Q: The target is the protein component of bacterial ribonuclease P, the enzyme that trims the leader from precursor tRNAs. What chemical problem does this site pose for a small helical binder?

Target sequence: MKRELRLKSSKDFKRVRQDGEIYSHPLVVLFAIQNQLEFTRIGVAAGKTIGNAVTRNKIKRRLRAILTDIHKSLKPGWDILVIARKPSRDASFEGLKEAISGQVLRAGLLANNK

Starting binder sequence: ESEDEFIEKIERMSPQEHIKYHIDMVEKQIKKYSKKLKKSKDPKERLKIYERFKRYYRVFENLLNREPPSNPNMKKIKKYHKILKKIVDDYEAQ

A: The site is mixed. The target's Val29, Phe31 and Ile83 form a greasy patch that wants to be covered. Around it lie positive charges, at the target's Arg17, Lys48, Arg85 and Arg106, and two acids, Asp19 and Glu21. Exposed backbone and small polar residues such as Thr49 and Ser24 offer hydrogen bonds. A binder has to bury grease, match charges and satisfy polar groups together.

Nobody has measured binding here: both the structures and the effects described come from a structure prediction model. Each candidate is compared with the parent sequence, meaning the best design so far, and its edits are carried forward only if they are predicted to improve on it.

Q: Start with helix 1 of the binder. What happens with I10E, which puts an acid where a greasy side chain was?

A: I10E is predicted to diminish binding greatly, so the parent sequence is unchanged. The binder's Ile10 packs on the target's Val29, Phe31 and Ile83. With Glu10 the model finds no placement it trusts, so no new contacts can be read. The likely reason is that a charged side chain is poorly suited to a greasy patch.

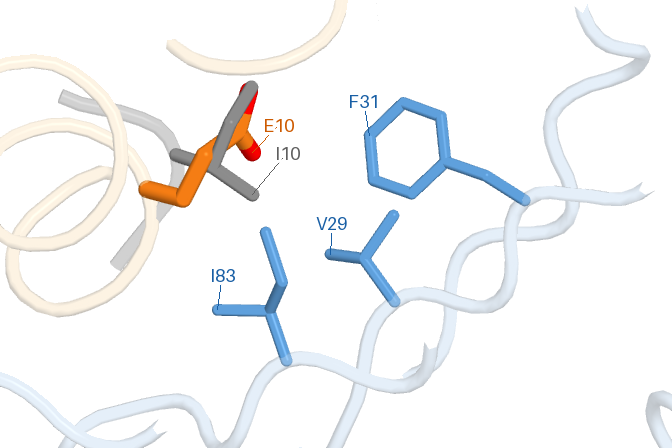
Close-up of I10E, with the old side chain in gray, the new one in orange and the target's Val29, Phe31 and Ile83 in blue. Only one of the repeated predictions is pictured each time, with dashes for its possible hydrogen bonds; the text follows the consensus of the predictions, so the two can differ.

Q: And I10V, which stays greasy but is one carbon smaller?

A: I10V is predicted to leave binding about the same, and it is not carried forward. Val10 still packs on the target's Val29 and Ile83 but loses Phe31. Elsewhere, the binder's Glu3 trades a hydrogen bond with the target's Ser10 for a salt bridge with Arg17. Perhaps the similar greasy character keeps most of what Ile10 offers.

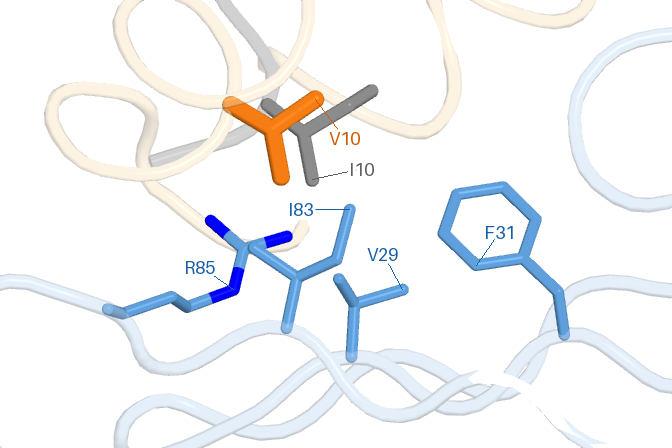
Close-up of I10V beside the target's Val29, Phe31, Ile83 and Arg85.

Q: Next come two neighbors on helix 1, E11K + R12Y. One reverses a charge and the other swaps a charge for an aromatic ring.

A: This pair is predicted to diminish binding severely. In the parent sequence, the binder's Glu11 hydrogen-bonds through its side chain to the target's Thr49 and to the backbone of Gly47, and packs on Gly47 and Ile50. Arg12 packs on Thr49. The edited binder has no reliable predicted placement. A positive Lys11 near the target's Lys48 and Arg85 may be repelled, but the candidate cannot separate the two edits.

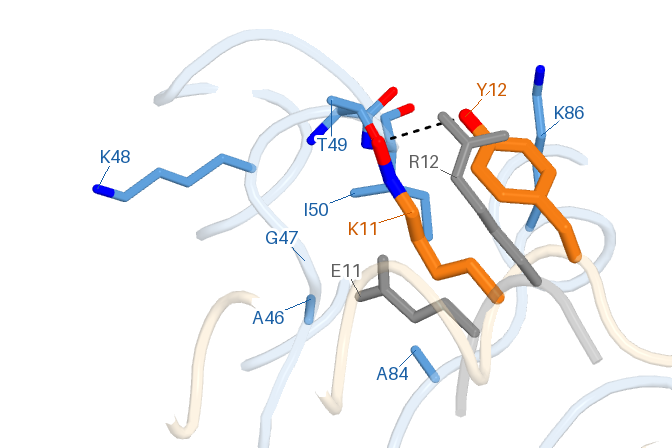
Close-up of E11K + R12Y with the target's Ala46, Gly47, Lys48, Thr49, Ile50, Ala84 and Lys86.

Q: What about I10L + R52S, which reshapes a greasy side chain on helix 1 and shortens a charged one on helix 3?

A: Together they are predicted to diminish binding, though not drastically. Leu10 keeps only the target's Phe31, losing Val29 and Ile83. Ser52 has no steady contact, whereas the binder's Arg52 forms a salt bridge with the target's Asp19. Less greasy coverage and a lost charge pair could each contribute; which matters more is unresolved.

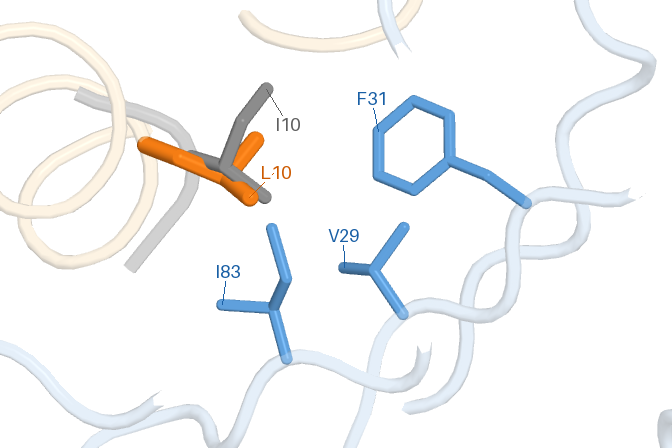
Close-up of I10L with the target's Val29, Phe31 and Ile83.

Q: Consider E3A + R52K, an acid cut to a methyl group on helix 1 and one positive side chain exchanged for another on helix 3.

A: The pair is predicted to diminish binding. The binder's Glu3 hydrogen-bonds to the target's Ser10 and packs on Ser10 and Phe13; Ala3 only grazes Phe13. Lys52, by contrast, keeps the salt bridge with the target's Asp19. That makes the truncation at 3 the more natural suspect, since alanine is small and uncharged, but the edits were not tested apart.

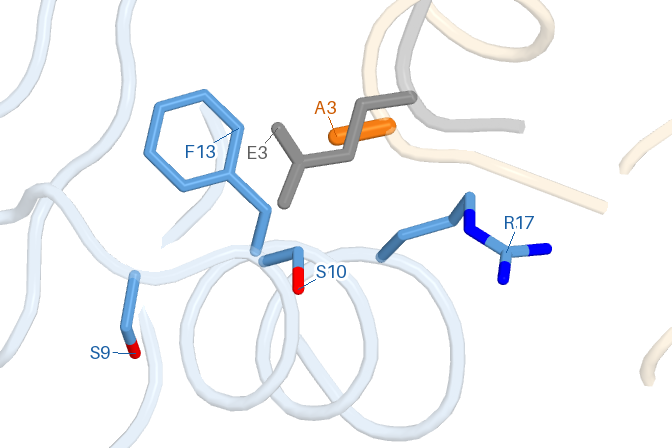
Close-up of E3A with the target's Ser9, Ser10, Phe13 and Arg17.

Q: Now the loop after helix 1: M13Q, a greasy side chain replaced by a polar one.

A: M13Q is predicted to boost binding, and Gln13 joins the parent sequence. The direct contact is the same before and after: residue 13 uses its own backbone to hydrogen-bond to the target's Arg85. Nearby, the binder's His22 gains packing on the target's Tyr23, and Met25 moves from Gln18 to Glu21, while Arg12 loses Thr49. These small shifts do not clearly explain the gain.

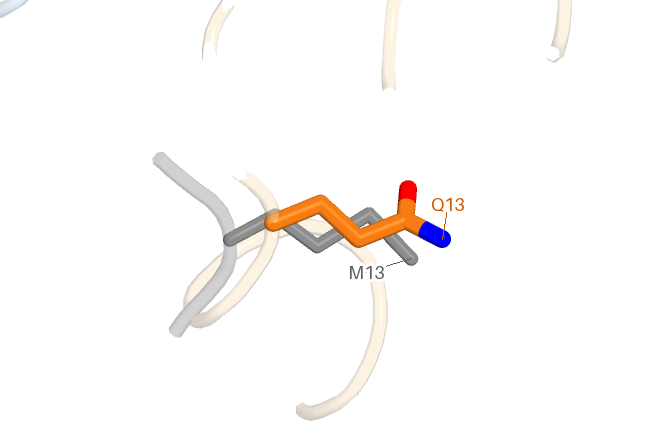
Close-up of M13Q, where no target residue is close enough to be drawn.

Q: On that new parent, take E8H + Q29L, with one edit on helix 1 and one on helix 2.

A: The combination is predicted to diminish binding heavily. The binder's Glu8 packs on the target's Lys48, and Gln29 hydrogen-bonds to Asp19. No dependable placement emerges for the edited binder. Leucine cannot make the hydrogen bond that Gln29 makes, and histidine lacks glutamate's full negative charge beside Lys48. Either loss could be responsible.

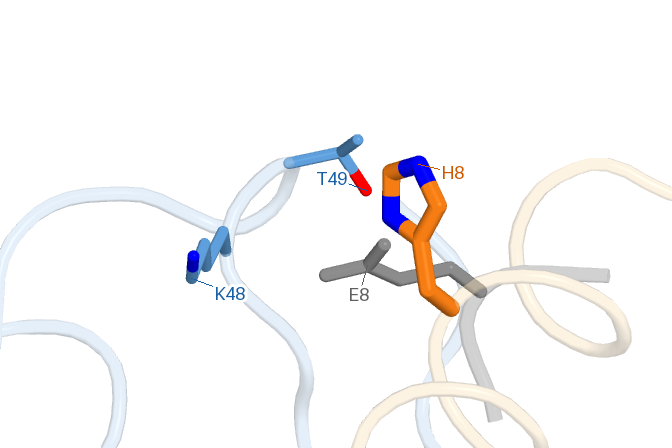
Close-up of E8H with the target's Lys48 and Thr49.

Q: R58P places a proline in helix 3. What follows?

A: R58P is predicted to diminish binding by a wide margin. The binder's Arg58 uses its side chain to hydrogen-bond to the backbone of the target's Arg106. With Pro58 the model has no confident arrangement to offer. Proline tends to disrupt a helix, so the damage may reach the binder's own fold as well as this one contact.

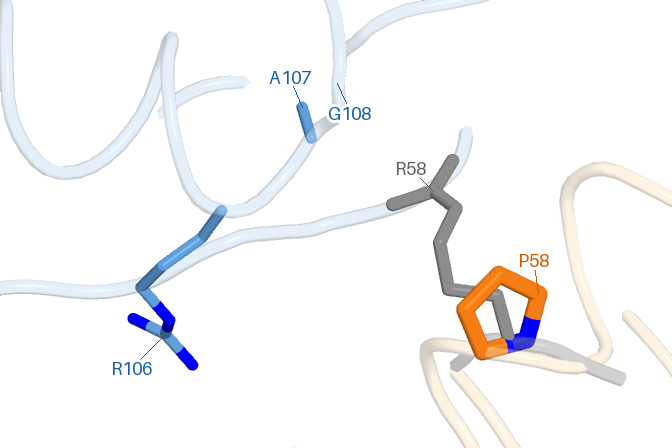
Close-up of R58P, laid onto the earlier design's pose, with the target's Arg106, Ala107 and Gly108.

Q: Also on helix 3, R55I trades a long positive side chain for a greasy one.

A: R55I is predicted to diminish binding. The binder's Arg55 forms a salt bridge with the target's Glu21 and packs on Trp78. Ile55 packs on Asp19 and Ile33 instead, and the whole pose shifts. An uncharged side chain cannot pair with Glu21, which probably accounts for at least part of the loss.

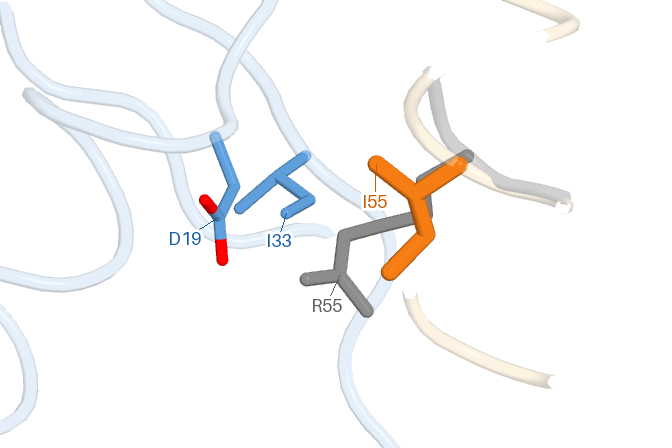
Close-up of R55I, with the old binder laid onto the new pose, and the target's Asp19 and Ile33.

Q: Back to position 11 on helix 1, this time with a single edit, E11R.

A: E11R is predicted to diminish binding very strongly. As before, the binder's Glu11 hydrogen-bonds to the target's Thr49 and to the backbone of Gly47, and packs on Gly47. Arg11 leaves the model without a credible placement. Here the reversed charge stands alone, so repulsion from the positive residues nearby is a reasonable inference.

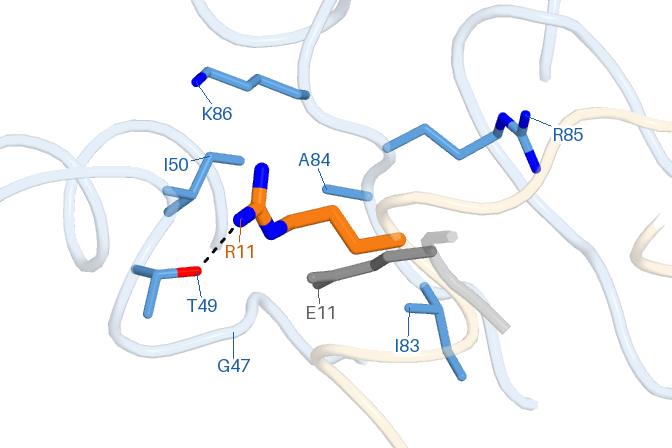
Close-up of E11R with the target's Gly47, Thr49, Ile50, Ile83, Ala84, Arg85 and Lys86.

Q: I10V returns, now on the parent that carries Gln13. How does it do?

A: This time I10V is predicted to diminish binding drastically. The binder's Ile10 still packs on the target's Val29, Phe31 and Ile83, but the model cannot place the Val10 version with confidence. The same edit was neutral on the starting sequence, so valine's smaller size cannot by itself explain the result. The contacts do not account for the disagreement, and the verdict on Val10 stays uncertain.

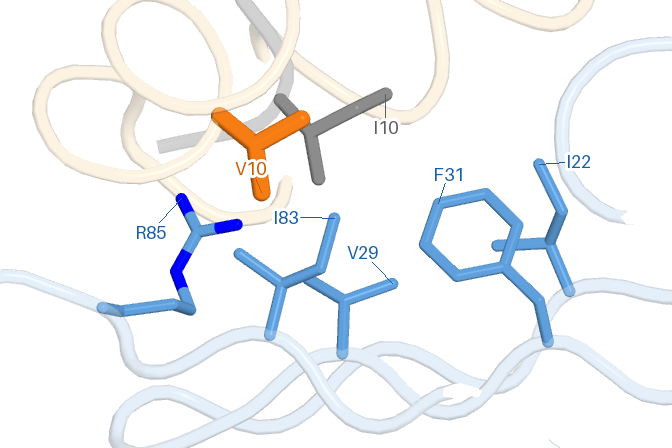
Close-up of I10V on the Gln13 parent, with the target's Ile22, Val29, Phe31, Ile83 and Arg85.

Q: E3Q, on helix 1, removes a charge while nearly keeping the side chain's size. What does that do?

A: E3Q is predicted to diminish binding. Gln3 packs on the target's Phe13 just as Glu3 does, but the binder's Phe6 and Ile7 both lose their packing on that residue. Since size barely changes, the missing negative charge is the likelier cause, with the target's Arg17 close by.

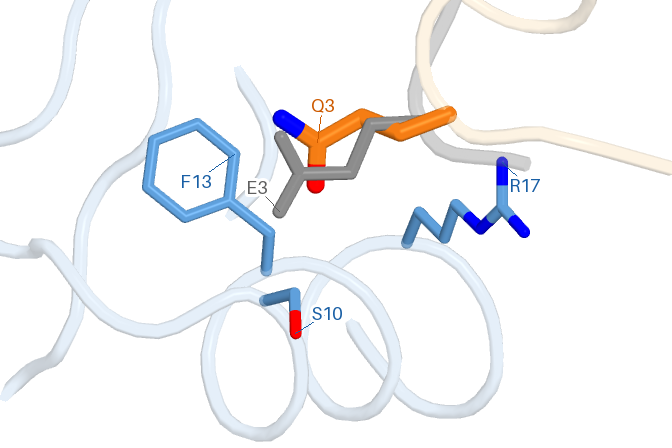
Close-up of E3Q with the target's Ser10, Phe13 and Arg17.

Q: Another double edit, E8P + Q29S: a proline in helix 1 and a shorter polar side chain in helix 2.

A: Binding is predicted to be diminished greatly by this pair. Glu8's packing on the target's Lys48 and Gln29's hydrogen bond to Asp19 are the contacts at stake, and the model gives no trustworthy pose in which to look for replacements. A proline inside helix 1 is a plausible culprit, but Ser29 changed with it and may share the blame.

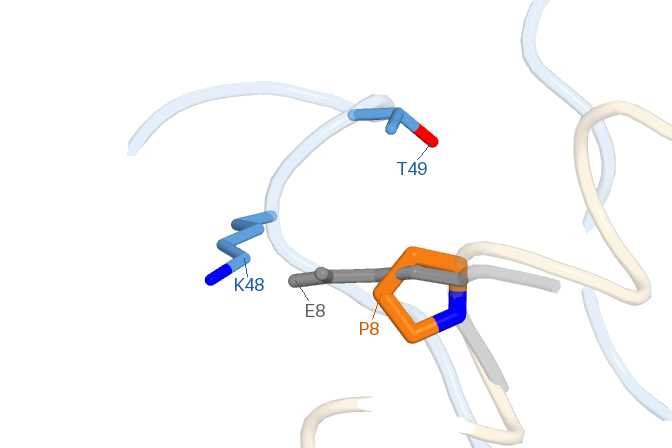
Close-up of E8P with the target's Lys48 and Thr49.

Q: E11Q + V59I neutralizes a charge on helix 1 and enlarges a greasy side chain on helix 3. What is the outcome?

A: The pair is predicted to boost binding, and both edits enter the parent sequence. Gln11 keeps the side-chain hydrogen bonds to the target's Thr49 and to the backbone of Gly47, and its own backbone adds one to Arg85. Ile59 packs on Glu21, where Val59 packed on Tyr23. The binder's Glu8 also gains hydrogen bonds with Thr49. Gln11 is polar enough to keep its bonds without a charge, but the credit cannot be divided between the edits.

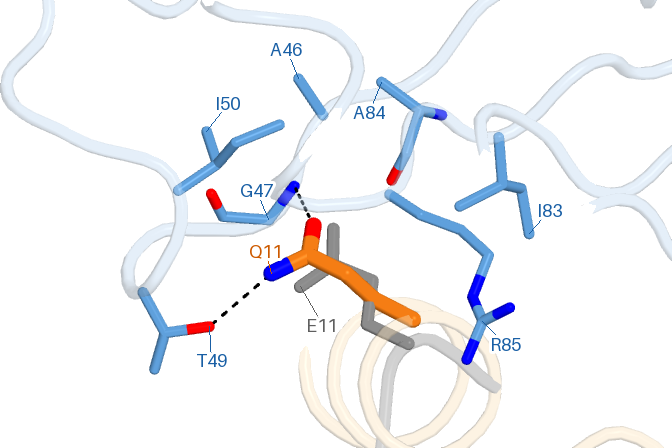
Close-up of E11Q with the target's Ala46, Gly47, Thr49, Ile50, Ile83, Ala84 and Arg85.

Q: On helix 2, H18D replaces an aromatic ring with a small acid.

A: H18D is predicted to diminish binding. The binder's His18 packs on the target's Ile22 and Ser24 and hydrogen-bonds to Ser24. Asp18 keeps that hydrogen bond, adds one to the backbone of Ser24 and still packs on Ile22, but it no longer packs on Ser24. Losing the ring's bulk may cost more than the extra hydrogen bond returns.

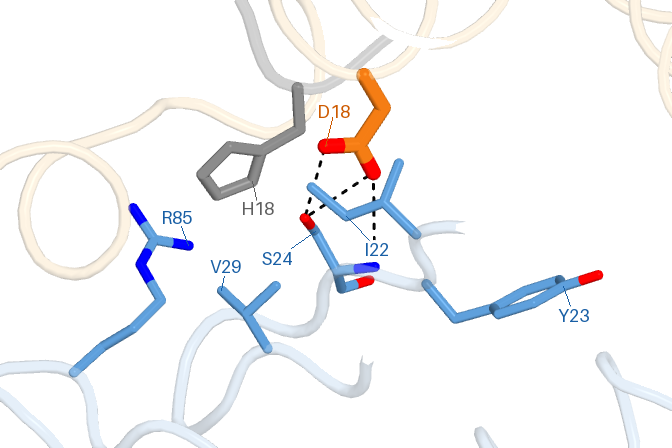
Close-up of H18D with the target's Ile22, Tyr23, Ser24, Val29 and Arg85.

Q: S2H + Q29K changes the loop at the binder's start and a polar position on helix 2. How does it fare?

A: It is predicted to diminish binding to a large degree. His2 gains a hydrogen bond from its own backbone to the target's Arg17, but the binder's Glu1 loses the same kind of bond. Lys29 gives up Gln29's hydrogen bond with Asp19 and merely brushes Gln18. Opposite charge alone evidently does not hold Lys29 on Asp19, though the edits' separate effects are unknown.

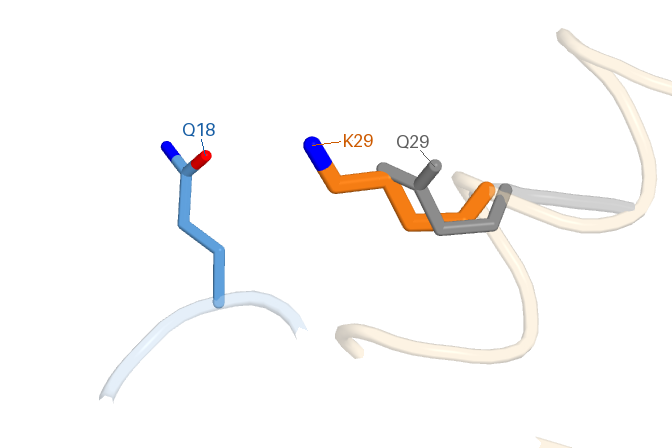
Close-up of Q29K, with the old binder laid onto the new pose, and the target's Gln18.

Q: I23V, also on helix 2, makes a greasy side chain slightly smaller.

A: I23V is predicted to boost binding, and Val23 is carried forward. Neither Ile23 nor Val23 has a steady contact with the target. The binder's Tyr21 gains packing on the target's Phe31, while Glu8 loses packing on Thr49. That exchange is too modest to explain the improvement, so the cause remains open.

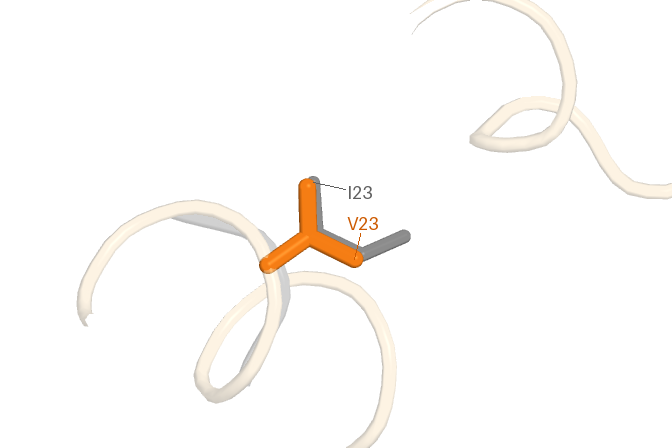
Close-up of I23V, where no target residue is close enough to be drawn.

Q: With Val23 in the parent, what about H18D + H22K, two edits on helix 2?

A: The two are predicted to diminish binding. Asp18 gains a salt bridge with the target's Arg85 but loses His18's packing on Val29. Lys22 hydrogen-bonds to the backbone of the target's Arg17, Gln18 and Gly20, but gives up the packing on Glu21 that the binder's His22 provides. New polar contacts apparently do not repay the loss of two aromatic rings.

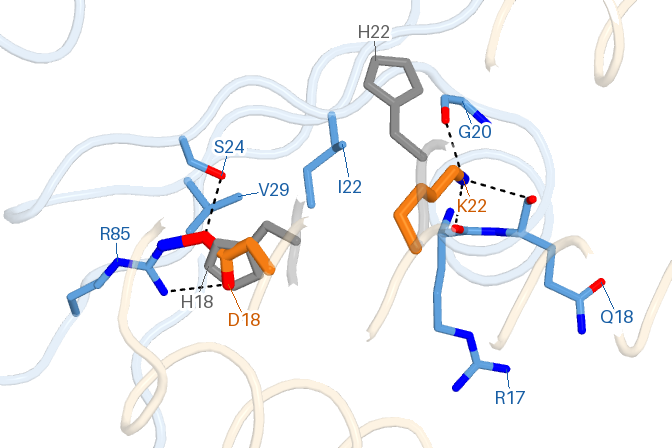
Close-up of H18D + H22K with the target's Arg17, Gln18, Gly20, Ile22, Ser24, Val29 and Arg85.

Q: And H22K by itself?

A: Alone, H22K is also predicted to diminish binding, so His22 stays. Lys22 makes the same three backbone hydrogen bonds and still packs on the target's Ile22, but it loses Glu21 and the hydrogen bond to the backbone of Ile22. The binder's Tyr21 also lets go of Arg17 and Phe31. The ring seems to suit this spot better than a long, flexible chain.

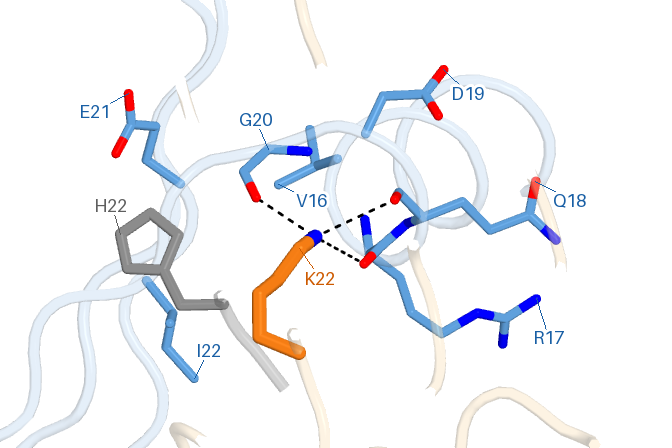
Close-up of H22K with the target's Val16, Arg17, Gln18, Asp19, Gly20, Glu21 and Ile22.

Q: Which sequence stands at the end, and how does it compare with the start?

A: The best design is the parent carrying M13Q, E11Q, V59I and I23V. It is predicted to boost binding greatly over the starting design, with a confident modelled interface, though whether it binds in reality is unknown.

Final binder sequence: ESEDEFIEKIQRQSPQEHIKYHVDMVEKQIKKYSKKLKKSKDPKERLKIYERFKRYYRIFENLLNREPPSNPNMKKIKKYHKILKKIVDDYEAQ

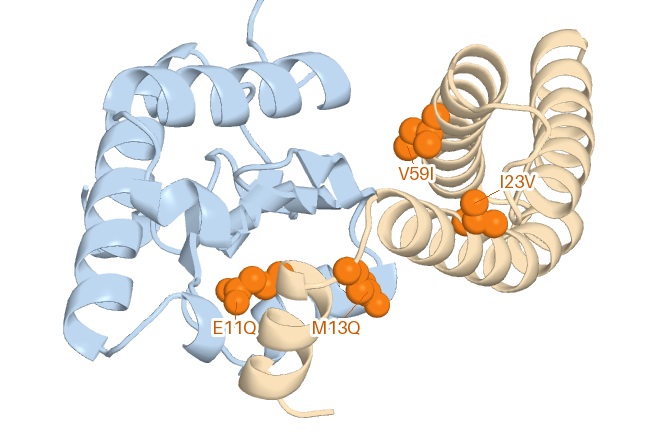
The whole final complex, with the target in pale blue, the binder in pale orange and the side chains that differ from the start as orange spheres.

Q: So what does this target want from a binder?

A: The predictions favor a greasy side chain at position 10, against the target's Val29, Phe31 and Ile83. Isoleucine is the safest choice: valine gave conflicting results, leucine was tried only alongside R52S, and an acid there is best avoided.

At position 11, a polar side chain that can hydrogen-bond to Thr49 and the backbone of Gly47 is favored. Glutamate and glutamine both do this, while positive side chains are predicted to be very costly. Position 3 favors glutamate near Arg17, since even glutamine is predicted to be weaker.

On helix 2, histidine is favored at both 18 and 22, where the replacements gained polar contacts without a predicted benefit. On helix 3, Arg55 suits the acidic Glu21 and the flat Trp78, and proline should be kept out of position 58.

Some lessons are softer. Glu8 and Gln29 look worth keeping beside Lys48 and Asp19, but every candidate that changed either one carried a second edit. Ile59 arrived together with Gln11, so its own value is unproven. Gln13 and Val23 are each favored alone, yet their contacts do not say why. That is a useful caution: a contact list can suggest which positions matter, but it does not explain every predicted gain.